A helical minibinder that sits on this protein meets a surface of mixed character. Much of it is greasy and shallow, with several alanines side by side that offer little to grip. Around them stand larger aromatic and aliphatic side chains, arginines and an aspartate that call for the right charge, and a polar rim that has to be satisfied once water is pushed away. The protein is annotated as an arginine transporter from Alphaproteobacteria, and the stretch modelled here may be only one of its domains.

Target, arginine transporter: MFNRIAIAAATLVLTTPLAMAGPIDSACVRSDRAQGNTPLCGCIQQVADQTLSRSDQRRAARFFRDPHEAQEARTSDSSSDSAFWSRYTNFANTAAAYCS

Starting binder, 78 residues: MSKEDLKNFSEKEKESIRKFLKENKDKLKSFNFFNIFLMFLGMTVEEAIEIGKELAGEDASEDEAFKAFLDYVKEVVQ

A model of the two together, with the target as the first chain:
């Protein structure tokens, strides 16, 4: 009598989705910051994925095109802009720690 | 943003900038840090290098201009 243990080797085919540039990476690459430093843009985007919502990332991406919007958010008296700036400051500090 | 604009930061802005610089004091020579700091300030690299060259001389390297700019910001937010 032979006990046959069939070990089915499930071949796990990991389909990696095509890497899509996030909004911060795309804006950073097109900005003056990207000249010769596209790895930095990728690192900043990775930090953004850990620290910012998608909507916050879209707002932060606009700062690469129009840096005055960052100055306006920083100085705004509105409670929603103050809360956003707090989240953005945490993002910027995290990027400085990980990407510098 | 200009040298004069940097001098006119509010006390709230100065406190925020002092804290950011303090938390990253071991990275102040990094060009990656420089780019991230400008992102935080809402400035272009061109604007910051232009100010740095006003301070260090038109023939200053980008590294010299970067250092001069950071030293100026540290002074005006002190």
């Amino acid at each position: 009598m032979f006990n046959r243990i069939a070990i089915a080797a499930a071949t796990l085919v990991l389909t990696t989705p095509l890497a899509m540039a996030g909004p911060i990476d795309s804006a950073c690459v097109r900005s003056d910051r990207a000249q010769g430093n596209t790895p930095l843009c990728g690192c900043i985007q990775q930090v953004a994925d850990q620290t910012l919502s998608r909507s916050d990332q879209r707002r932060a991406a606009r700062f690469f095109r129009d840096p005055h919007e960052a100055q306006e958010a920083r100085t705004s008296d509105s409670s929603s802009d103050s809360a956003f700036w707090s989240r953005y400051t945490n993002f910027a500090n995290t990027a400085a720690a990980y990407c510098s | 943003m200009s040298k004069e604009d940097l001098k006119n930061f509010s006390e709230k802005e100065k406190e925020s900038i002092r804290k950011f610089l303090k938390e990253n004091k071991d990275k102040l020579k990094s060009f990656n840090f420089f780019n991230i700091f400008l992102m935080f300030l809402g400035m272009t690299v061109e604007e910051a290098i232009e100010i740095g060259k006003e301070l260090a001389g038109e023939d200053a390297s980008e590294d010299e201009a970067f250092k001069a700019f950071l030293d100026y910001v540290k002074e005006v937010v002190q």

Everything said here about binding comes from computed structures, not from measurements at the bench.

In the starting model, the binder's helix 3 makes most of the contacts, helix 2 runs alongside it, and the loop after helix 3 adds a few more. Each variant below is built on the template, meaning the best design so far, and replaces it only if it is predicted to do better.

Carrying F40->I, the binder is predicted to attach to the target more firmly, so this mutation joins the template. Residue 40 is in helix 3. The phenylalanine packs on the target's W85, T89 and A92; the isoleucine packs on Y88 and A92. The backbone hydrogen bond from residue 40 to the target's R74 survives the change. Nearby, the binder's I36 now reaches A92 and its M39 reaches I44. A plausible reason is that a smaller, non-aromatic side chain lets the neighbours settle better.

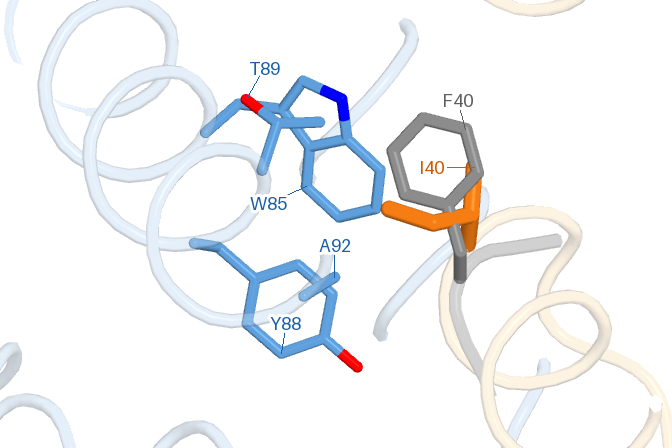
Close-up of F40->I with the target's W85, Y88, T89 and A92; the old side chain is gray, the new one orange and the target's residues blue. Here and below, any dashes link polar atoms that lie close in one sampled model; the discussion ignores those that don't recur across predictions.

Once I36->L and L38->Q are in the sequence, affinity is predicted to be far lower, and the template stays as it is. Both residues are in helix 3. In the template, I36 packs on the target's A92, A95 and A96, while L38 only grazes R33. With both mutations the model no longer settles on a reliable placement, so there are no new contacts to read. Leucine is the same size as isoleucine but differently branched, and glutamine is polar where leucine is greasy; the pair cannot say which matters.

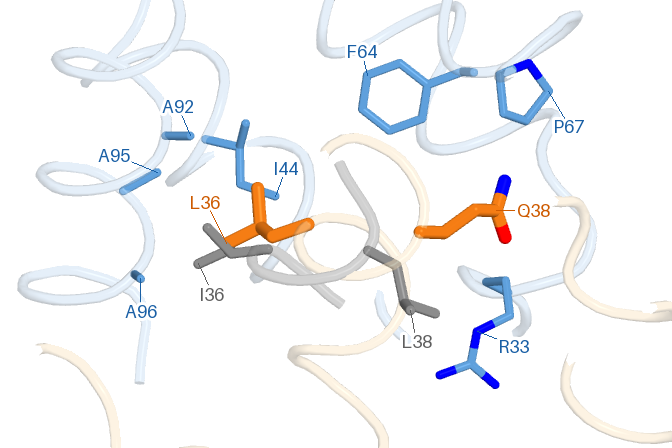
Close-up of I36->L and L38->Q with the target's R33, I44, F64, P67, A92, A95 and A96.

Assessed F20->L with G42->H; the binder is predicted to underperform the template by a wide margin, and neither mutation is kept. F20, in helix 2, lays its ring on the target's A92 and N93. G42, in the loop after helix 3, gives a backbone hydrogen bond to Q71. The variant has no trustworthy docked position. Histidine brings bulk where glycine has no side chain at all, which may be costly, but the loss of the ring at position 20 could be to blame just as well.

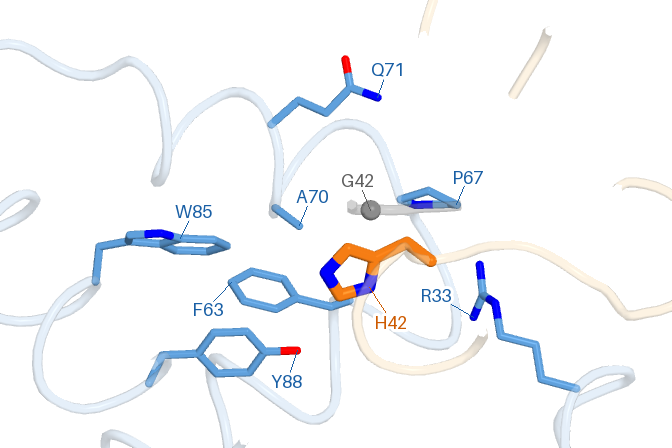
Close-up of G42->H with the target's R33, F63, P67, A70, Q71, W85 and Y88.

Carrying I36->V, the binder is predicted to attach to the target much less firmly, so the isoleucine stays. This variant tests position 36 alone. Valine still packs on the target's A92 but loses A95 and A96. The binder's F20 picks up A96, yet the backbone hydrogen bonds from F33 to S100 and from N35 to R33 disappear, as does the packing of M39 on I44. Valine is one carbon smaller, and probably fills the space over the alanines less well.

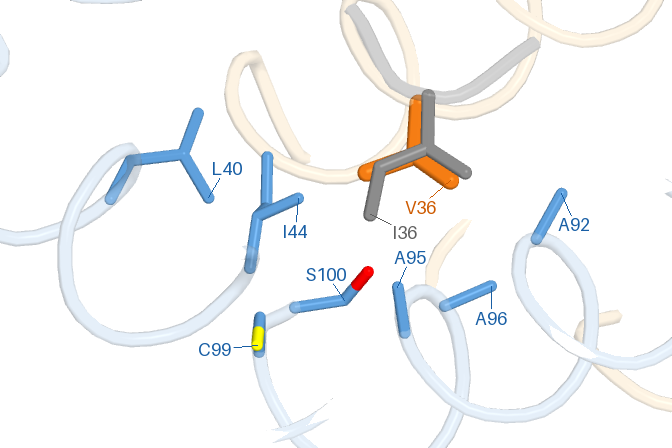
Close-up of I36->V with the target's L40, I44, A92, A95, A96, C99 and S100.

Once E13->R and L38->K are in the sequence, affinity is predicted to be far lower; the template is unchanged. E13, in helix 2, forms a salt bridge with the target's R74. Arginine there packs on W85 instead, and K38 hydrogen-bonds to S31. The binder's E62 gains a salt bridge with R33, but N32 loses its hydrogen bond to N37 and F33 its backbone bond to S100. Swapping a negative charge for a positive one opposite R74 is a likely handicap, though this pair does not isolate it.

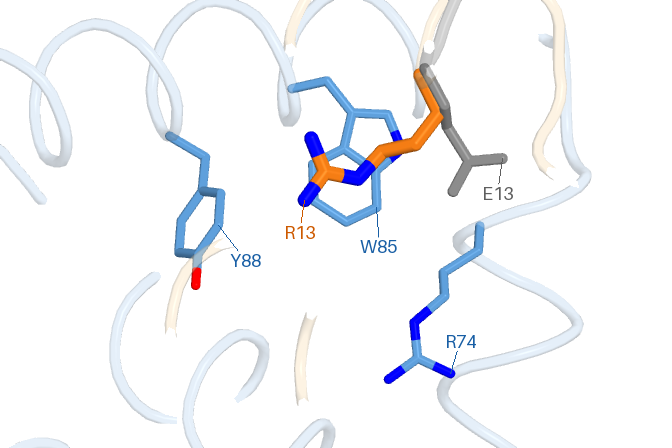
Close-up of E13->R, with the old binder laid onto the new pose, and the target's R74, W85 and Y88.

Assessed K27->L with I36->V; the binder is predicted to underperform the template by a wide margin, and both mutations are dropped. K27 sits in the loop between helices 2 and 3 and packs on the target's A96, A97 and S100, close to where I36 covers A92, A95 and A96. The model finds no dependable arrangement for the pair. Since I36->V is already predicted to be harmful alone, it could account for the whole drop, and the effect of leucine at 27 stays open.

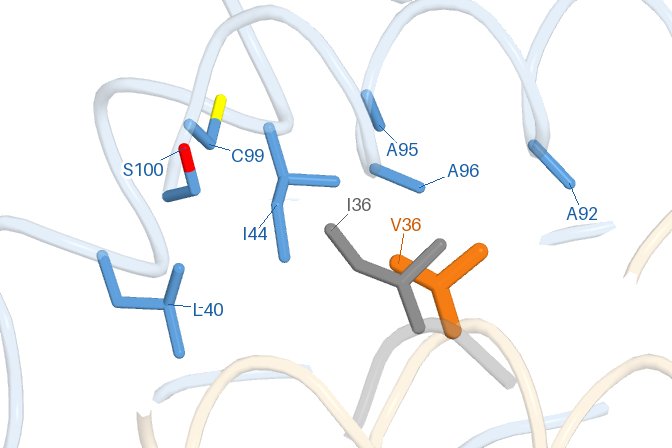
Close-up of I36->V, from the variant that also carries K27->L, with the target's L40, I44, A92, A95, A96, C99 and S100.

Carrying E23->R, the binder is predicted to attach to the target with about equal firmness, so the template keeps its glutamate. Residue 23 is in helix 2, where the glutamate comes only marginally close to the target's N93. The longer arginine packs on N93. That asparagine is uncharged, which may be why reversing the binder's charge here changes so little.

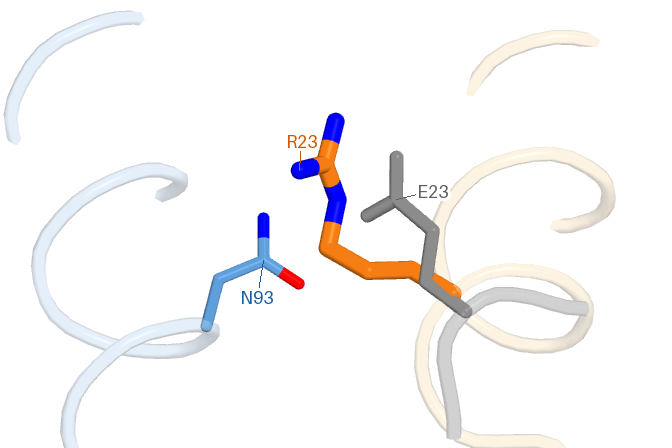
Close-up of E23->R with the target's N93.

Once E13->D and I36->L are in the sequence, affinity is predicted to be far lower, and the template stands. Aspartate keeps the negative charge that E13 offers the target's R74, but on a shorter side chain. Leucine replaces the isoleucine that packs on A92, A95 and A96. The binder's position can't be predicted with confidence, so the contacts don't show which mutation does the damage.

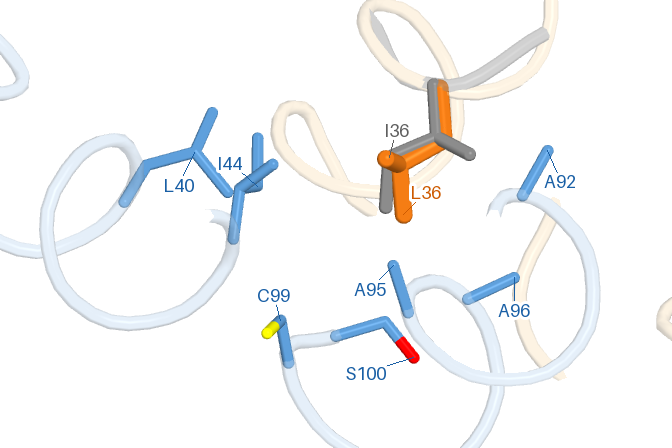
Close-up of I36->L, from the variant that also carries E13->D, with the target's L40, I44, A92, A95, A96, C99 and S100.

Assessed N32->S; the binder is predicted to underperform the template by a wide margin, so the asparagine stays. In helix 3, N32 hydrogen-bonds to the target's N37 and to the backbone of C99 while packing on L40. Serine packs on L40 and S100 but makes neither hydrogen bond. K27 gains one to the backbone of A96, and F33 loses its backbone bond to S100. Serine is smaller and has no amide group, so it probably cannot replace what asparagine does at this polar edge.

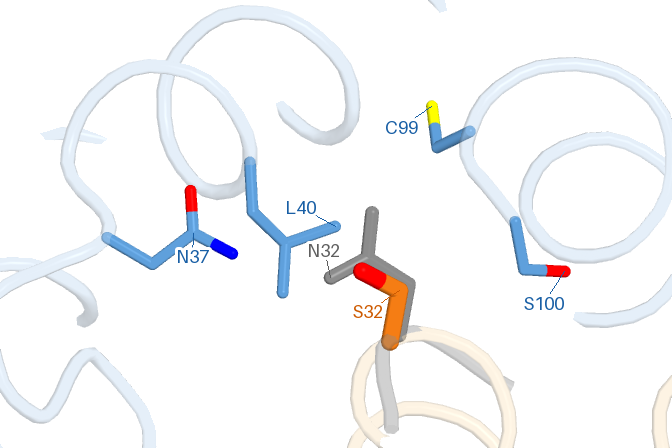
Close-up of N32->S with the target's N37, L40, C99 and S100.

Carrying F33->A and M39->L, the binder is predicted to attach to the target much less firmly; neither is carried forward. F33, in helix 3, packs on the target's A96 and has a backbone hydrogen bond to S100; alanine is left with little more than a brush against S100. M39 packs on I44, F64 and F91, whereas leucine packs on R33 and F64, with the backbone bond to Y88 intact. Both positions lose greasy contact, which probably hurts, but their shares cannot be separated.

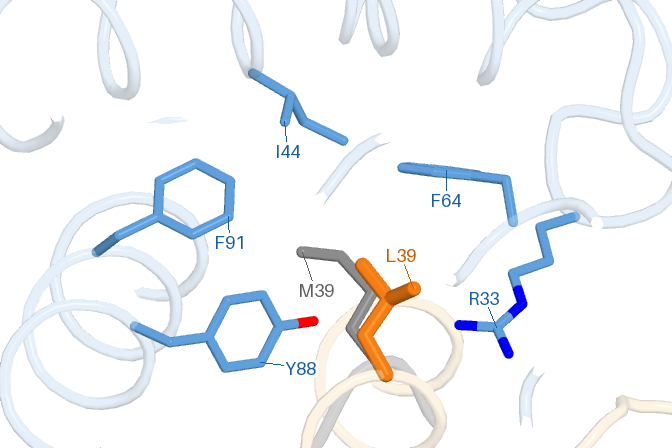
Close-up of M39->L with the target's R33, I44, F64, Y88 and F91.

Once M43->H is in the sequence, affinity is predicted to be far lower, and the methionine remains. Residue 43 is in the loop after helix 3, and its one listed contact is a backbone hydrogen bond to the target's R33. The variant yields no believable pose. Since the side chain has no recorded contact of its own, the contacts don't explain why histidine is so poorly tolerated.

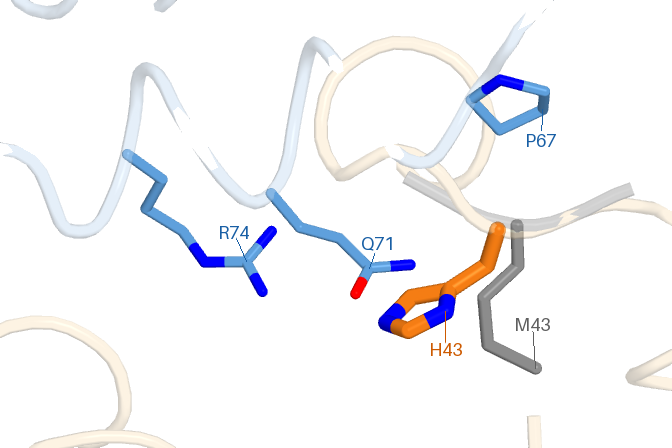
Close-up of M43->H, with the variant laid onto the earlier design's pose, and the target's P67, Q71 and R74.

Assessed L38->K; the binder is predicted to underperform the template by a wide margin, so leucine stays at 38. This is the lysine seen earlier beside E13->R, now by itself, and it is enough to spoil the prediction. L38 has only slight contact with the target's R33, and the variant's pose is too uncertain to interpret. A second positive charge near that arginine is a reasonable suspect.

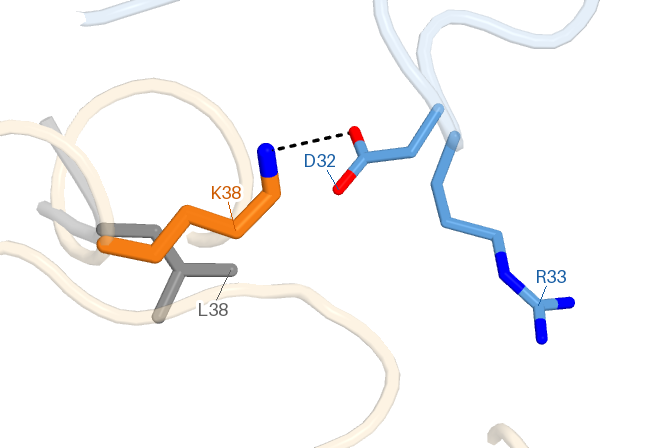
Close-up of L38->K with the target's D32 and R33.

Carrying V45->L, the binder is predicted to attach to the target with about equal firmness, and the template keeps valine. At this position in helix 4, valine packs on the target's R33 and has a backbone hydrogen bond to D32. Leucine packs on Q35 instead. One greasy side chain replaces another of similar size, and the exchanged contacts seem to balance.

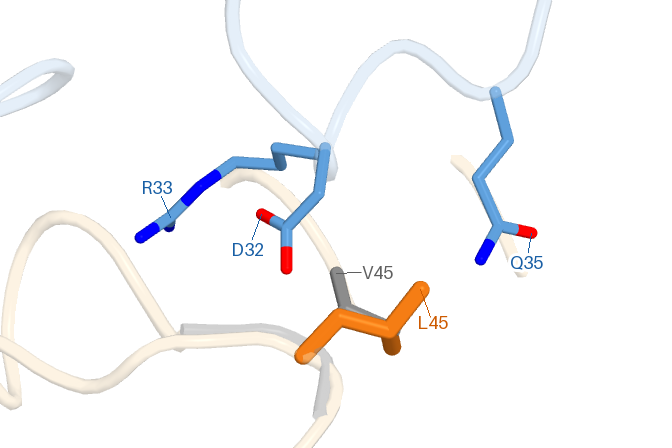
Close-up of V45->L with the target's D32, R33 and Q35.

Once L41->Y is in the sequence, affinity is predicted to be far lower; the leucine is retained. L41, near the end of helix 3, contributes a backbone hydrogen bond to the target's R74. With tyrosine, the placement of the binder becomes unreliable. Tyrosine is larger and carries a hydroxyl, so it may simply not fit where leucine does.

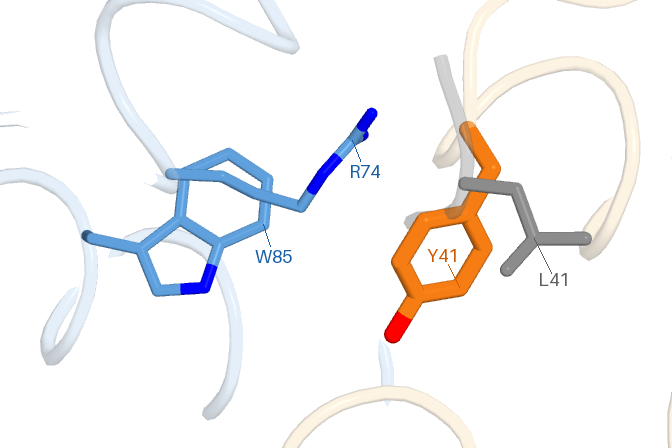
Close-up of L41->Y with the target's R74 and W85.

Assessed K27->R with L38->I; the binder is predicted to perform much like the template, which is left as it was. Arginine keeps lysine's packing on the target's A96, A97 and S100 and adds a hydrogen bond to the backbone of A96. I38 has no lasting contact with the target. M39 loses its packing on I44 and its backbone bond to Y88. Both mutations preserve character, positive at 27 and greasy at 38, which probably explains why the pair is tolerated.

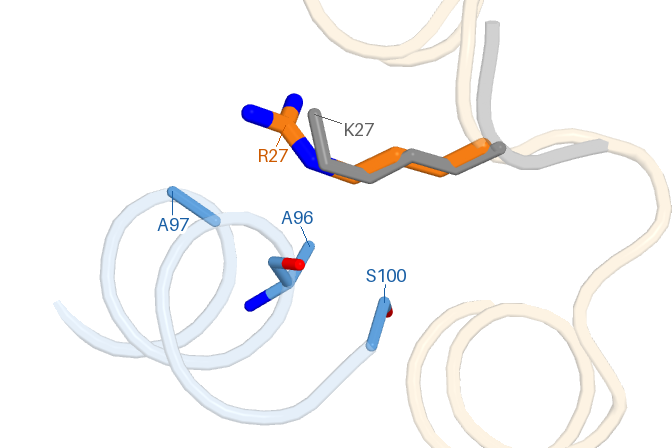
Close-up of K27->R with the target's A96, A97 and S100.

Carrying S16->E and N35->F, the binder is predicted to attach to the target more firmly, and both mutations enter the template. S16, in helix 2, has no stable contact; E16 hydrogen-bonds to the target's W85 and packs on it. In helix 3, N35 packs on R33, L40 and I44's neighbourhood only through L40, and has a backbone bond to R33. F35 gives that bond up and packs on C28, L40, I44 and F64. A large aromatic ring suits such a greasy patch, but the two mutations arrive together, so the gain cannot be divided.

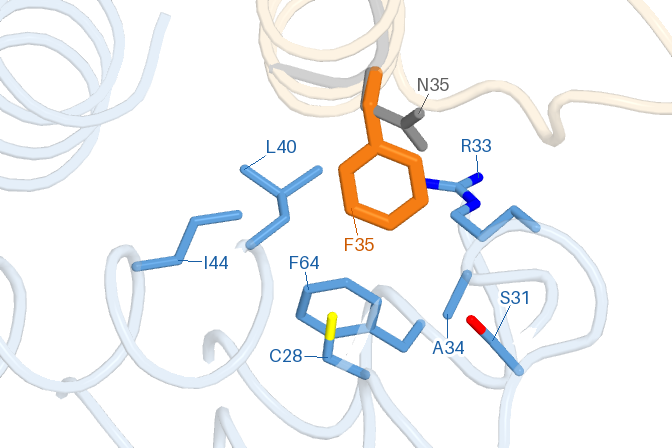
Close-up of N35->F with the target's C28, S31, R33, A34, L40, I44 and F64.

Once E62->Q is in the sequence, affinity is predicted to be about unchanged, and the glutamate stays. Residue 62 is in helix 5, where the glutamate hardly meets the target's Q35. Glutamine hydrogen-bonds to Q35, and the binder's F31 begins to pack on N37. One more polar contact at this margin appears to be worth little.

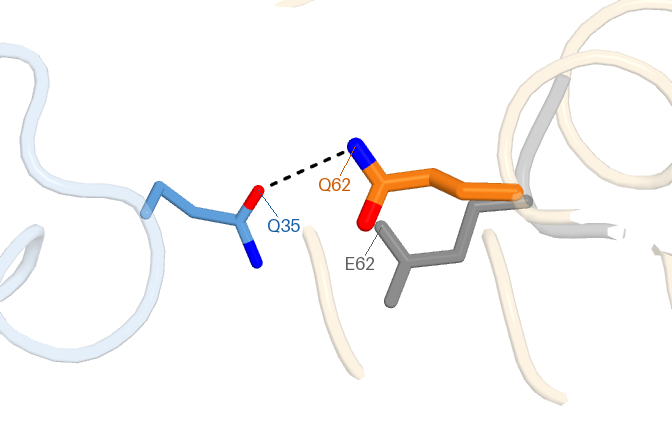
Close-up of E62->Q with the target's Q35.

Assessed F35->P; the binder is predicted to underperform the template by a wide margin, so F35 stays. Proline packs on the target's R33 and L40 but gives up C28, I44 and F64. F33 gains packing on A96 and S100, while E16 loses both its contacts with W85. Proline is smaller and has no aromatic ring, so it probably leaves the greasy patch poorly covered. This shows that proline fails here, not how much phenylalanine gained over asparagine.

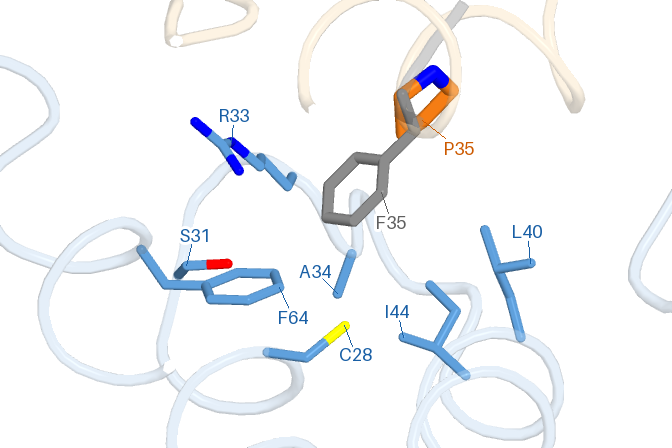
Close-up of F35->P with the target's C28, S31, R33, A34, L40, I44 and F64.

Carrying F35->P and V45->L, the binder is predicted to attach to the target much less firmly, and the template is kept. Proline again holds only the target's R33 and L40. L45 packs on D32 and Q35 with a backbone hydrogen bond to D32, and E62 hydrogen-bonds to Q35. Meanwhile F33 loses its backbone bond to S100 and I36 its packing on A92. The extra contacts around helix 4 evidently don't make up for proline, which is predicted to be harmful by itself.

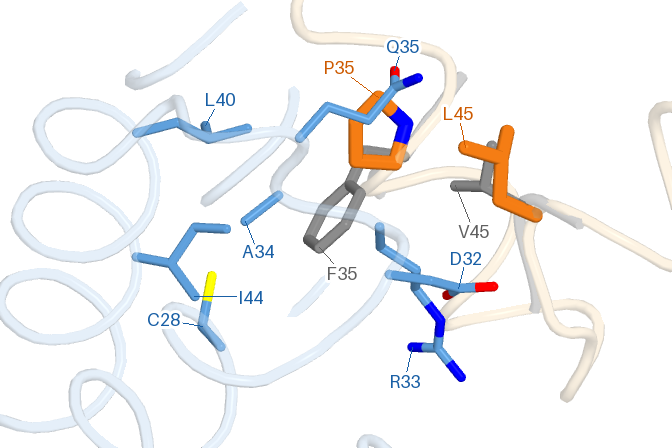
Close-up of F35->P and V45->L with the target's C28, D32, R33, A34, Q35, L40 and I44.

The best design is therefore the start plus F40->I, S16->E and N35->F, and it is predicted to bind far better than the start.

Final binder: MSKEDLKNFSEKEKEEIRKFLKENKDKLKSFNFFFIFLMILGMTVEEAIEIGKELAGEDASEDEAFKAFLDYVKEVVQ

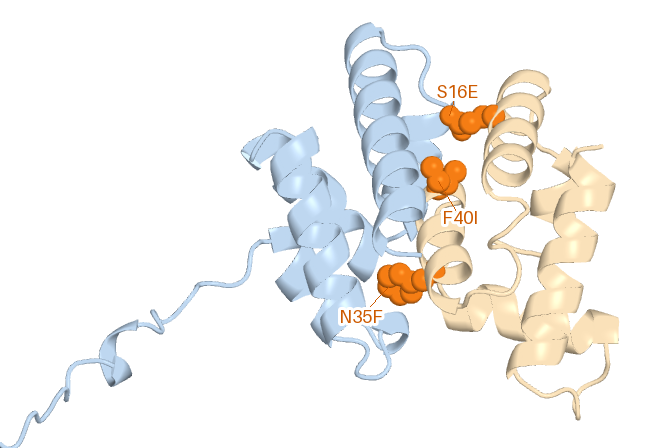
The whole final complex, with the target pale blue, the binder pale orange, and the side chains that differ from the start shown as orange spheres.

The predictions favor a binder whose helix 3 presents a closely fitted greasy face. Isoleucine at 36 belongs over the target's A92, A95 and A96: valine alone is predicted to be much worse, and leucine fails both times it appears, though always with a partner. Isoleucine is also favored over phenylalanine at 40. Phenylalanine at 35 covers C28, L40, I44 and F64; proline there is to be avoided, while the gain over asparagine is shared with S16->E. Leucine should stay at 41, where tyrosine is predicted to fail, and F33 and M39 are best left alone, although they were only changed together.

The polar edge wants asparagine at 32, reaching the target's N37 and the backbone of C99; serine is a poor substitute. Charge needs care too. E13 pairs with the target's R74, and E16 meets W85, but neither position has been tested in isolation. Lysine at 38, beside R33, should be avoided, whereas isoleucine there is tolerated alongside K27->R. In the loop, histidine at 43 is predicted to be harmful for reasons the contacts don't reveal, and G42 and F20 are safest unchanged, since their joint replacement fails. Positions 23, 45 and 62 look forgiving in the changes tried, so they offer room for adjustment but little expected gain.